# Fitting a nanobody to a helix and strand of KaiB

The surface in question is a helix with both greasy and charged side chains, together with the neighbouring strands and a short loop. It belongs to KaiB, a circadian clock protein, here from a Chitinophagaceae bacterium. The binder is a 119-residue nanobody.

The target sequence: MKKKDSDSSSSPVPPPGSARLVLKLYITGSSLNSMRSISNLREICEEHFPGRYSLQVIDVYQQPEVASKEQIVALPLLIKKSPGAERRLIGDMSDRAKVLHVLST

The starting nanobody: EVQLVESGGGLVQPGGSLRLSCAASGFNFQFYFMSWVRQAPGKGLEWVSYISSSGGVINYADSVKGRFTISRDNSKNTLYLQMNSLRAEDTASYYCAREDLVDGPSYVWGQGTLVTVSS

A model of the two together, with the target as the first chain:
């Protein structure tokens, strides 16, 4: 993702992976719920964890084998991989409090 | 086809105001973070501001904070930049930019609109 700063200024950004949220969001193509889940999740992350998260969006239509490997039974699906215990949330990420709870634990 | 068309640039005196618009088409505008970036003559790109999909998260570069206001109207697929208290150093081509929803090319860009601040 292209950052809003066009130079390599020496801002005190922590190293990648240090206390960063590592997130995967599984979607179904460009469906309305898929687009809604991406935009909702990005907005929450930029508000509460600016510069402190990585988000990988995985389209199950492009990689159908991931559904069985991850035991995905409903989409969109958010998985917080780290820090701490792995957490999962199904839906379009519209419930901000529930999303923040998942991301904070 | 994704298109971003900026308008509202022009010649203005120091201390004056301009309102830039960016008309978006060919995509679901309401789901994208949008940005303004600018390029002064002979200089590199400078990020100016961004606004989240809903408009709930807004950030500005220090050089424009307090003078510029970013906004959007999702019902009209339009992004705005209200520029007040303009200075000579604000002279630049201003570009509307859409952030990528997924990994890939970082931005889709418009053609820009020129703002010249001169007495």
């Amino acid at each position: 993702m292209k950052k809003k700063d066009s130079d390599s200024s020496s801002s005190p950004v922590p190293p990648p992976g240090s206390a960063r949220l590592v997130l995967k969001l599984y979607i179904t193509g460009s469906s309305l719920n898929s687009m809604r889940s991406i935009s909702n999740l990005r907005e929450i992350c930029e508000e509460h964890f600016p510069g402190r998260y990585s988000l990988q969006v995985i389209d199950v239509y492009q990689q159908p084998e991931v559904a069985s490997k991850e035991q995905i039974v409903a989409l969109p699906l958010l998985i917080k991989k780290s820090p701490g215990a792995e957490r999962r949330l199904i839906g379009d990420m519209s419930d901000r409090a529930k999303v923040l709870h998942v991301l904070s634990t | 086809e994704v298109q971003l068309v900026e308008s509202g640039g022009g010649l203005v005196q120091p201390g004056g105001s301009l309102r830039l618009s960016c008309a978006a088409s060919g995509f679901n505008f309401q789901f994208y973070f949008m940005s303004w970036v600018r390029q002064a003559p002979g200089k590199g790109l400078e990020w100016v501001s961004y606004i989240s999909s809903s408009g709930g998260v807004i950030n500005y570069a220090d050089s424009v904070k307090g003078r510029f206001t970013i906004s959007r109207d999702n019902s009209k697929n339009t992004l705005y930049l209200q520029m007040n208290s303009l200075r000579a150093e604000d002279t630049a081509s201003y570009y509307c930019a859409r952030e990528d929803l997924v990994d890939g090319p970082s931005y889709v860009w418009g053609q820009g609109t020129l703002v010249t601040v001169s007495s």

All structures and binding outcomes here are computed, and none comes from a lab measurement. Residues are numbered sequentially along each chain, not by an antibody scheme. Each mutant is made from, and compared with, the best design so far, called the parent sequence. At the outset, the nanobody has no dependable predicted position on KaiB.

## 1. What's the verdict on Phe31 to His with Tyr32 to Phe?

Favorable: predicted binding is stronger, and this mutant becomes the parent sequence. The nanobody now settles onto the helix, where His31 in its CDR1 loop rests against the target's Met35 and Phe32 just grazes the same residue. With both edits arriving together and no earlier contacts to compare, neither can take the credit yet.

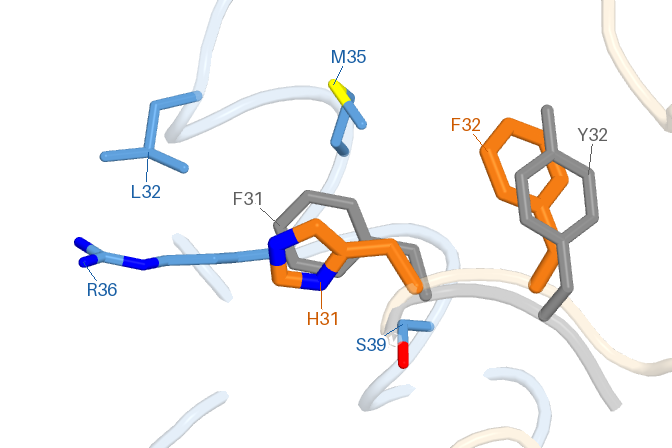
Phe31 to His and Tyr32 to Phe, with old side chains gray, new ones orange, and the target's Leu32, Met35, Arg36 and Ser39 blue. Each close-up shows one of several predicted models, with close polar atoms joined by dashes; the text goes by what most predictions agree on, which may be fewer bonds.

## 2. Is Ser54 to Lys a neutral change?

No, it is predicted to be very detrimental. In the parent sequence, Ser54 of CDR2 hydrogen-bonds to the target's Glu43 through both backbone and side chain. With lysine, no reliable binding position emerges. A positive charge beside a glutamate sounds attractive, but this spot probably suits a short hydrogen-bond donor better.

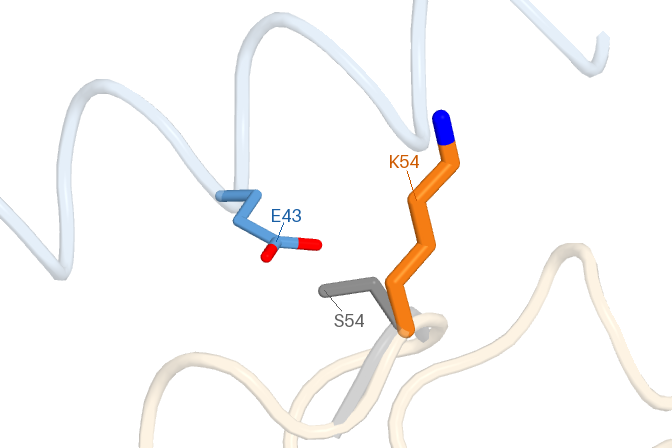
Ser54 to Lys, overlaid on the parent's pose beside the target's Glu43.

## 3. Does Gln30 to Glu improve binding?

No, modelled binding is neither better nor worse, and the parent sequence stays. The nanobody shifts, but neither side chain at this CDR1 position keeps a steady contact with KaiB, which may be why the added charge matters so little.

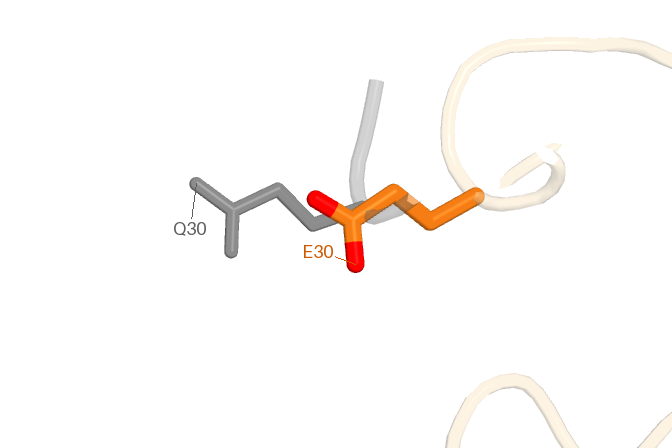
Gln30 to Glu, with no target residue near enough to draw.

## 4. Do Asp103 to Glu and Gly104 to Leu weaken or strengthen the grip?

They greatly weaken the predicted grip. The parent's Asp103, in CDR3, pairs backbone to backbone with the target's strand at Val57. It also hydrogen-bonds to the backbone of the target's Asp59, despite their like charges, while the binder's Gly104 brushes the strand. The mutant has no settled placement. Either a longer acid or the loss of a flexible glycine could upset this close fit.

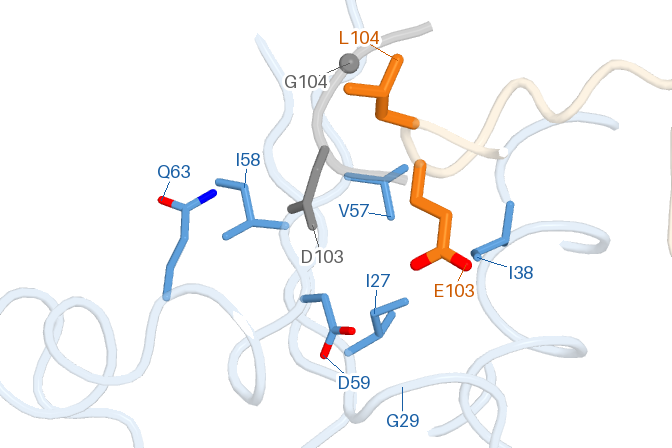
Asp103 to Glu and Gly104 to Leu on the parent's pose, near the target's Val57, Ile58 and Asp59.

## 5. How do His31 to Trp and Val57 to Asn change engagement?

Predicted engagement is essentially unchanged, so neither edit is kept. Where His31 meets only the target's Met35, tryptophan also covers Leu32, Arg36 and Ser39. The binder's own position 57, in CDR2, trades packing on the target's Glu47 for packing on Glu46 and a hydrogen bond to Glu43. The binder's Ser53 gains a backbone bond to that glutamate, while Ser52 stops packing against it. Gains and losses may cancel.

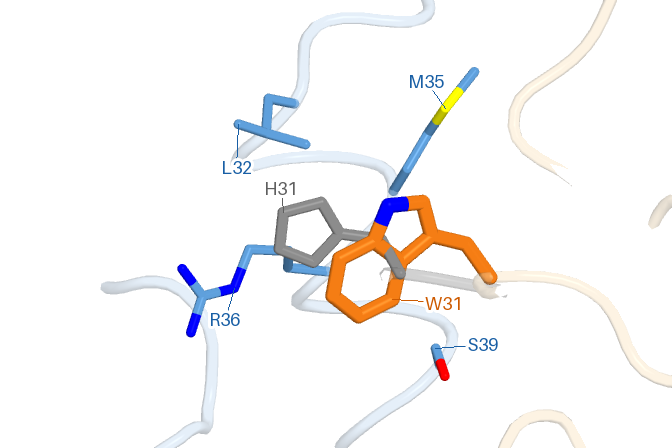
His31 to Trp against the target's Leu32, Met35, Arg36 and Ser39.

## 6. Tighter or looser after Phe33 to Val and Glu99 to Val?

Far looser, by prediction. The parent's Phe33, in CDR1, lies across the target's Arg42, Glu43 and Glu46, and Glu99 in CDR3 forms a salt bridge with that same arginine. Valine offers neither a broad face nor a charge, and the mutant finds no convincing fit. Either loss could be responsible.

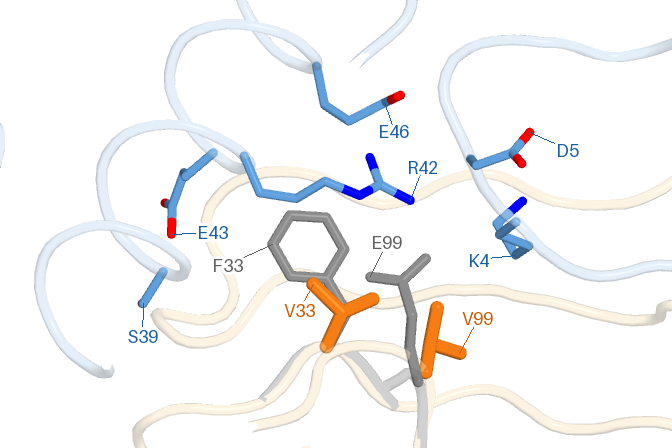
Phe33 to Val and Glu99 to Val on the parent's pose, near the target's Arg42, Glu43 and Glu46.

## 7. What's the verdict on Phe33 to Trp with Tyr107 to Gln?

Unfavorable: predicted binding is much weaker, with no well-defined complex. Tyr107 in the parent's CDR3 only skims the target's N-terminal tail, whereas Phe33 sits squarely on the helix. That makes the bulkier ring the likelier culprit, though the edits are not separated.

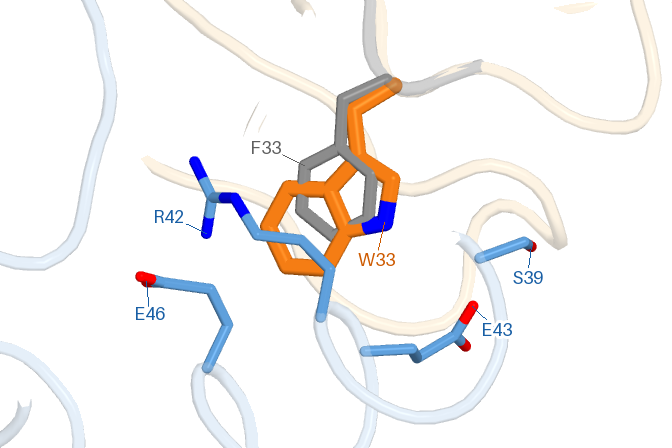
Phe33 to Trp on the parent's pose, by the target's Ser39, Arg42, Glu43 and Glu46.

## 8. Are Phe33 to Tyr and Tyr50 to Phe neutral?

No, the pair is computed to be highly detrimental, leaving no trustworthy pose. One ring gains a hydroxyl and the other loses one. The parent's Tyr50, in CDR2, both packs against and hydrogen-bonds to the target's Glu46, and phenylalanine cannot make that side-chain bond. The new hydroxyl on the binder's residue 33 may also fit poorly against the helix.

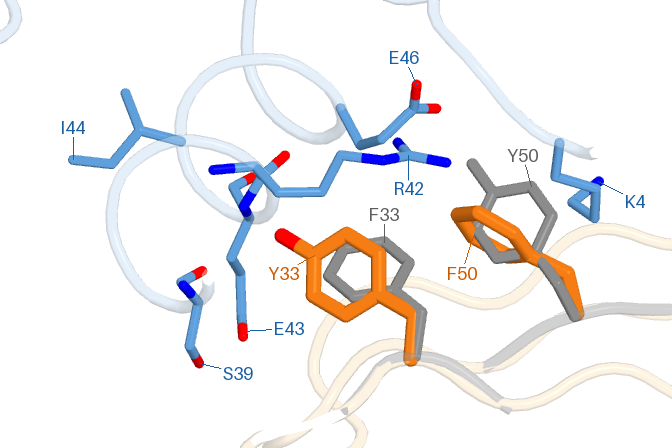
Phe33 to Tyr and Tyr50 to Phe on the parent's pose, near the target's Arg42, Glu43 and Glu46.

## 9. Do Phe33 to Arg and Pro105 to Trp make an improvement?

No, they bring a large predicted regression, and the nanobody loses its defined position. Arginine replaces the ring that packs on the helix, putting a positive charge near the target's Arg42. The parent's Pro105 makes only glancing contact with the target's Asp5, but replacing it could also reshape CDR3.

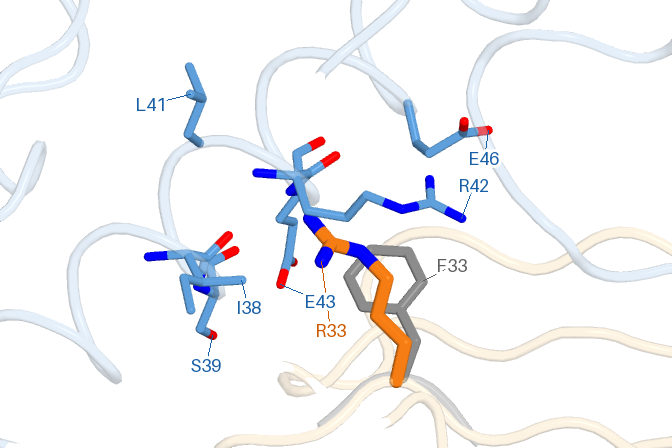
Phe33 to Arg on the parent's pose, near the target's Arg42, Glu43 and Glu46.

## 10. Do Gln30 to Glu and His31 to Phe weaken or strengthen the grip?

They greatly strengthen the predicted grip, and both enter the parent sequence. Phe31 extends histidine's contact with the target's Met35 to Leu32, Arg36 and Ser39. The binder's residue 30, previously out of steady contact, now lightly touches Ser39. Since Glu30 alone changed little in mutant 3, the nonpolar ring on this partly greasy patch is the likely driver. Tryptophan reached the same residues without a gain, though alongside a different edit.

Phe31 is also the starting residue, which suggests that Tyr32 to Phe was the useful part of mutant 1.

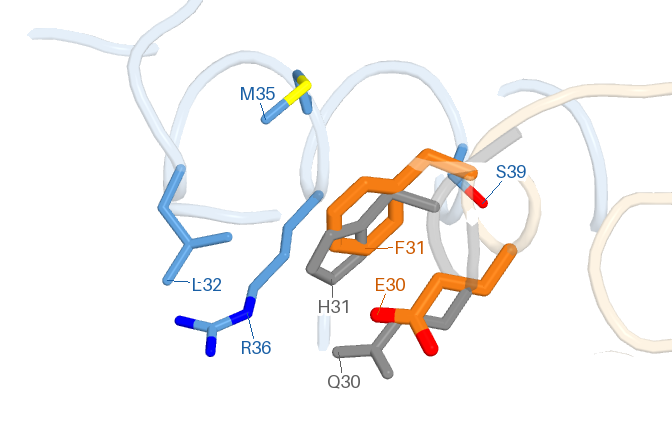
Gln30 to Glu and His31 to Phe, with the target's Leu32, Met35, Arg36 and Ser39.

## 11. How do Ser52 to Lys and Tyr107 to Phe change engagement?

They leave modelled engagement about where it was and are not kept. Lys52 in CDR2 gives up serine's hydrogen bond to the target's Glu43 but packs along both Glu43 and Glu46. The binder's residue 107 goes from no steady contact to grazing the target's Lys4. As the nanobody shifts, its Tyr50 switches its hydrogen bond from Glu46 to Arg42, its Ser53 bonds to Glu43, and its Val57 leaves Glu47. The exchange appears roughly even.

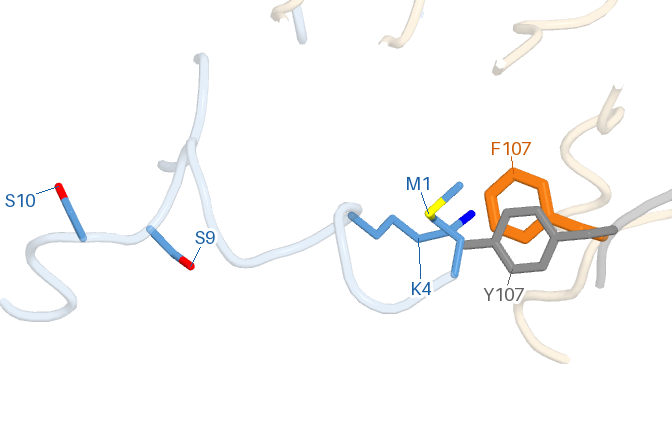
Tyr107 to Phe near the target's Met1, Lys4, Ser9 and Ser10.

## 12. Tighter or looser after Glu99 to Gly?

Much looser in the prediction, with no reliable pose. This single edit removes the salt bridge to the target's Arg42. Glycine may also make CDR3 floppier, but valine here accompanied a similar collapse in mutant 6, so the lost charge pair is the simplest explanation.

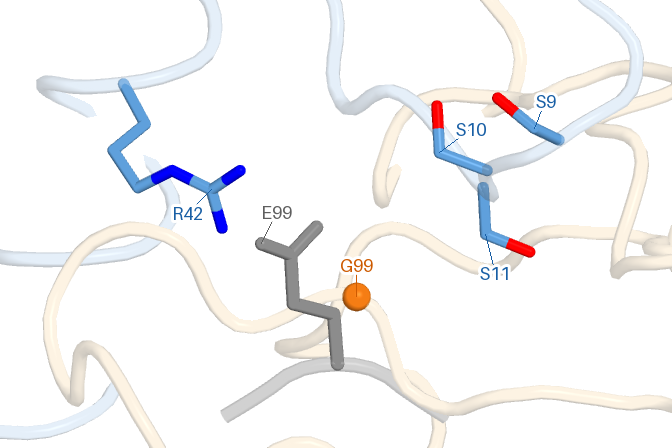
Glu99 to Gly beside the target's Arg42.

## 13. What's the verdict on Phe33 to Tyr with Ser54 to Thr?

Unfavorable: expected binding is far weaker, and the complex is no longer well defined. Each edit adds very little, a hydroxyl to the ring that lies on the target's helix and a methyl to the serine that holds its Glu43. At least one of these sites seems to have little room to spare.

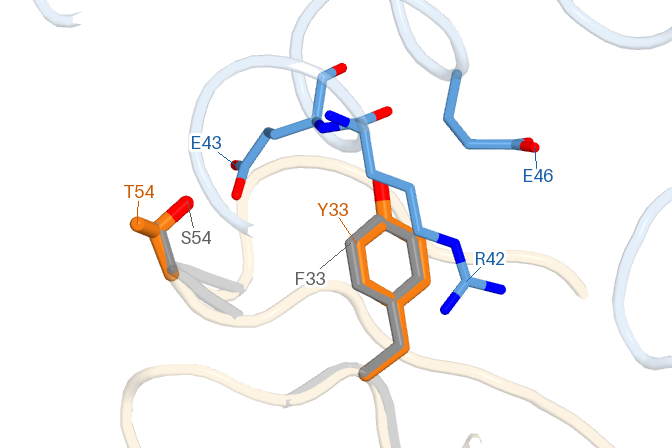
Phe33 to Tyr and Ser54 to Thr on the parent's pose, with the target's Arg42, Glu43 and Glu46.

## 14. Is Asp103 to Asn a neutral change?

No, it is predicted to be beneficial, and it joins the parent sequence. Asparagine keeps the backbone pairing with the target's Val57 and the hydrogen bonds to Gln63 and the Asp59 backbone, and it adds one to Gln62. The pose adjusts, and the binder's Tyr50 gains packing on the target's Glu46. The likely advantage is that an amide preserves aspartate's shape and hydrogen bonding without repelling Asp59.

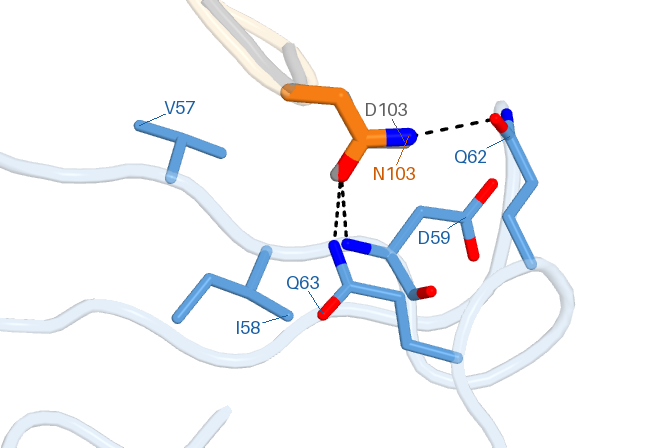
Asp103 to Asn with the target's Val57, Asp59, Gln62 and Gln63.

## 15. Do Leu101 to Trp and Asn103 to Val make an improvement?

No, they are a predicted regression. In CDR3, Trp101 keeps leucine's contacts with the target's Arg42 and Val57 and adds Ile38 and Leu55. But Val103 holds none of asparagine's hydrogen bonds, and in the shifted pose the binder's Val102 leaves the target's Ile27. The extra packing apparently cannot make up for these losses.

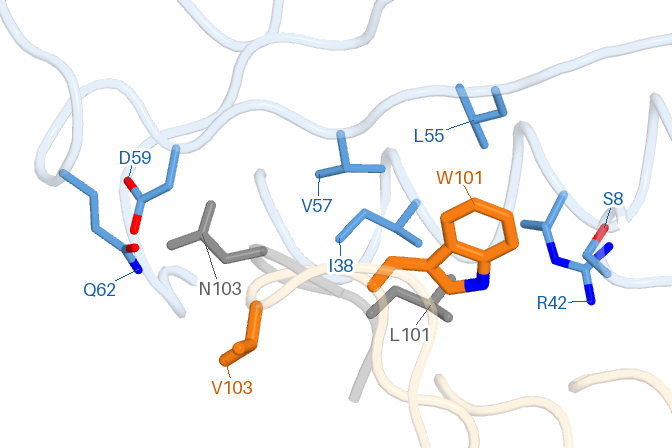
Leu101 to Trp and Asn103 to Val near the target's Ile38, Arg42, Leu55, Val57 and Asp59.

## 16. Do Phe33 to Arg and Asn103 to Gly weaken or strengthen the grip?

They sharply weaken the computed grip. Arg33 loses phenylalanine's packing on the target's Glu43 and Glu46 and sits against the like-charged Arg42. Gly103 abandons the strand and merely brushes that arginine. The nanobody shifts, and its Tyr50 lets go of Glu46. Its Leu101 trades packing on Arg42 for a backbone bond to it and contact with the target's Met35 and Ile38, evidently too little compensation.

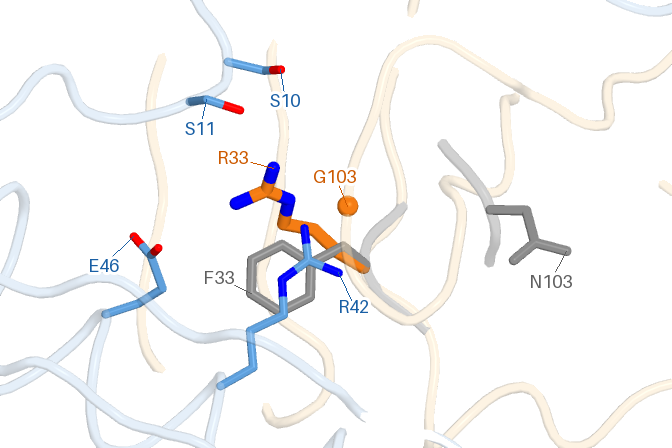
Phe33 to Arg and Asn103 to Gly, with the parent laid onto the mutant's pose near the target's Arg42 and Glu46.

## 17. How does Ser54 to His change engagement?

It weakens predicted engagement, and the parent sequence stands. The pose moves, and serine's backbone and side-chain hydrogen bonds to the target's Glu43 give way to a faint touch. As with lysine, a larger side chain seems unable to reproduce serine's close fit.

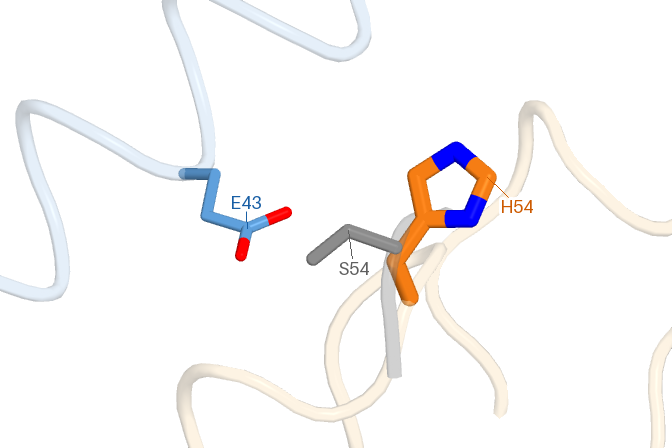
Ser54 to His beside the target's Glu43.

## What this surface of KaiB wants

The best design is mutant 14, which differs from the start by Gln30 to Glu, Tyr32 to Phe and Asp103 to Asn. It has a confidently modelled interface and far better predicted binding than the starting nanobody.

Its sequence: EVQLVESGGGLVQPGGSLRLSCAASGFNFEFFFMSWVRQAPGKGLEWVSYISSSGGVINYADSVKGRFTISRDNSKNTLYLQMNSLRAEDTASYYCAREDLVNGPSYVWGQGTLVTVSS

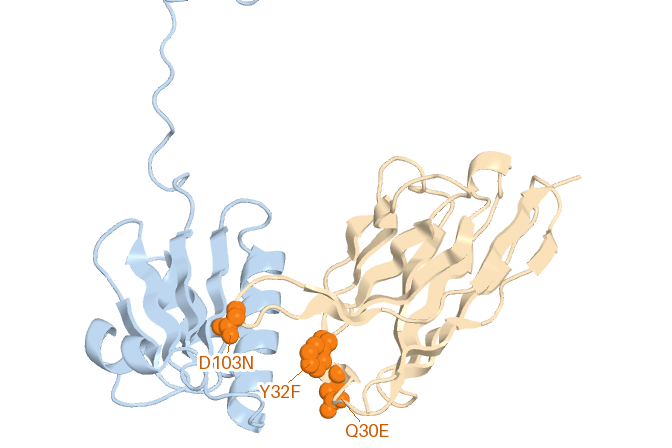
The final complex, with KaiB pale blue, the nanobody pale orange and side chains that differ from the start as orange spheres.

Along the helix, the predictions favor phenylalanine at binder position 31, over the target's Leu32 and Met35, and at 33, across Arg42, Glu43 and Glu46. Every replacement of Phe33 fares badly, though each comes with a second edit. The helix's polar groups want partners: the binder's Glu99 for Arg42, Tyr50 for Glu46, Ser53 for Ser39, and Ser52 and Ser54 for Glu43. The binder's Val57 adds packing on Glu46 and Glu47.

At the strands, the modelled interface uses the nonpolar Leu101 and Val102 against the target's Val57 and Ile27. Binder position 103 does best with asparagine, a neutral hydrogen-bonding residue that pairs with the strand and reaches the target's Gln62 and Gln63.

The predictions argue against enlarging the binder's Ser54, removing its Glu99, or placing like charges beside the target's Arg42 and Asp59. They also give no reason to chase extra contact with tryptophan at the expense of hydrogen bonds already in place.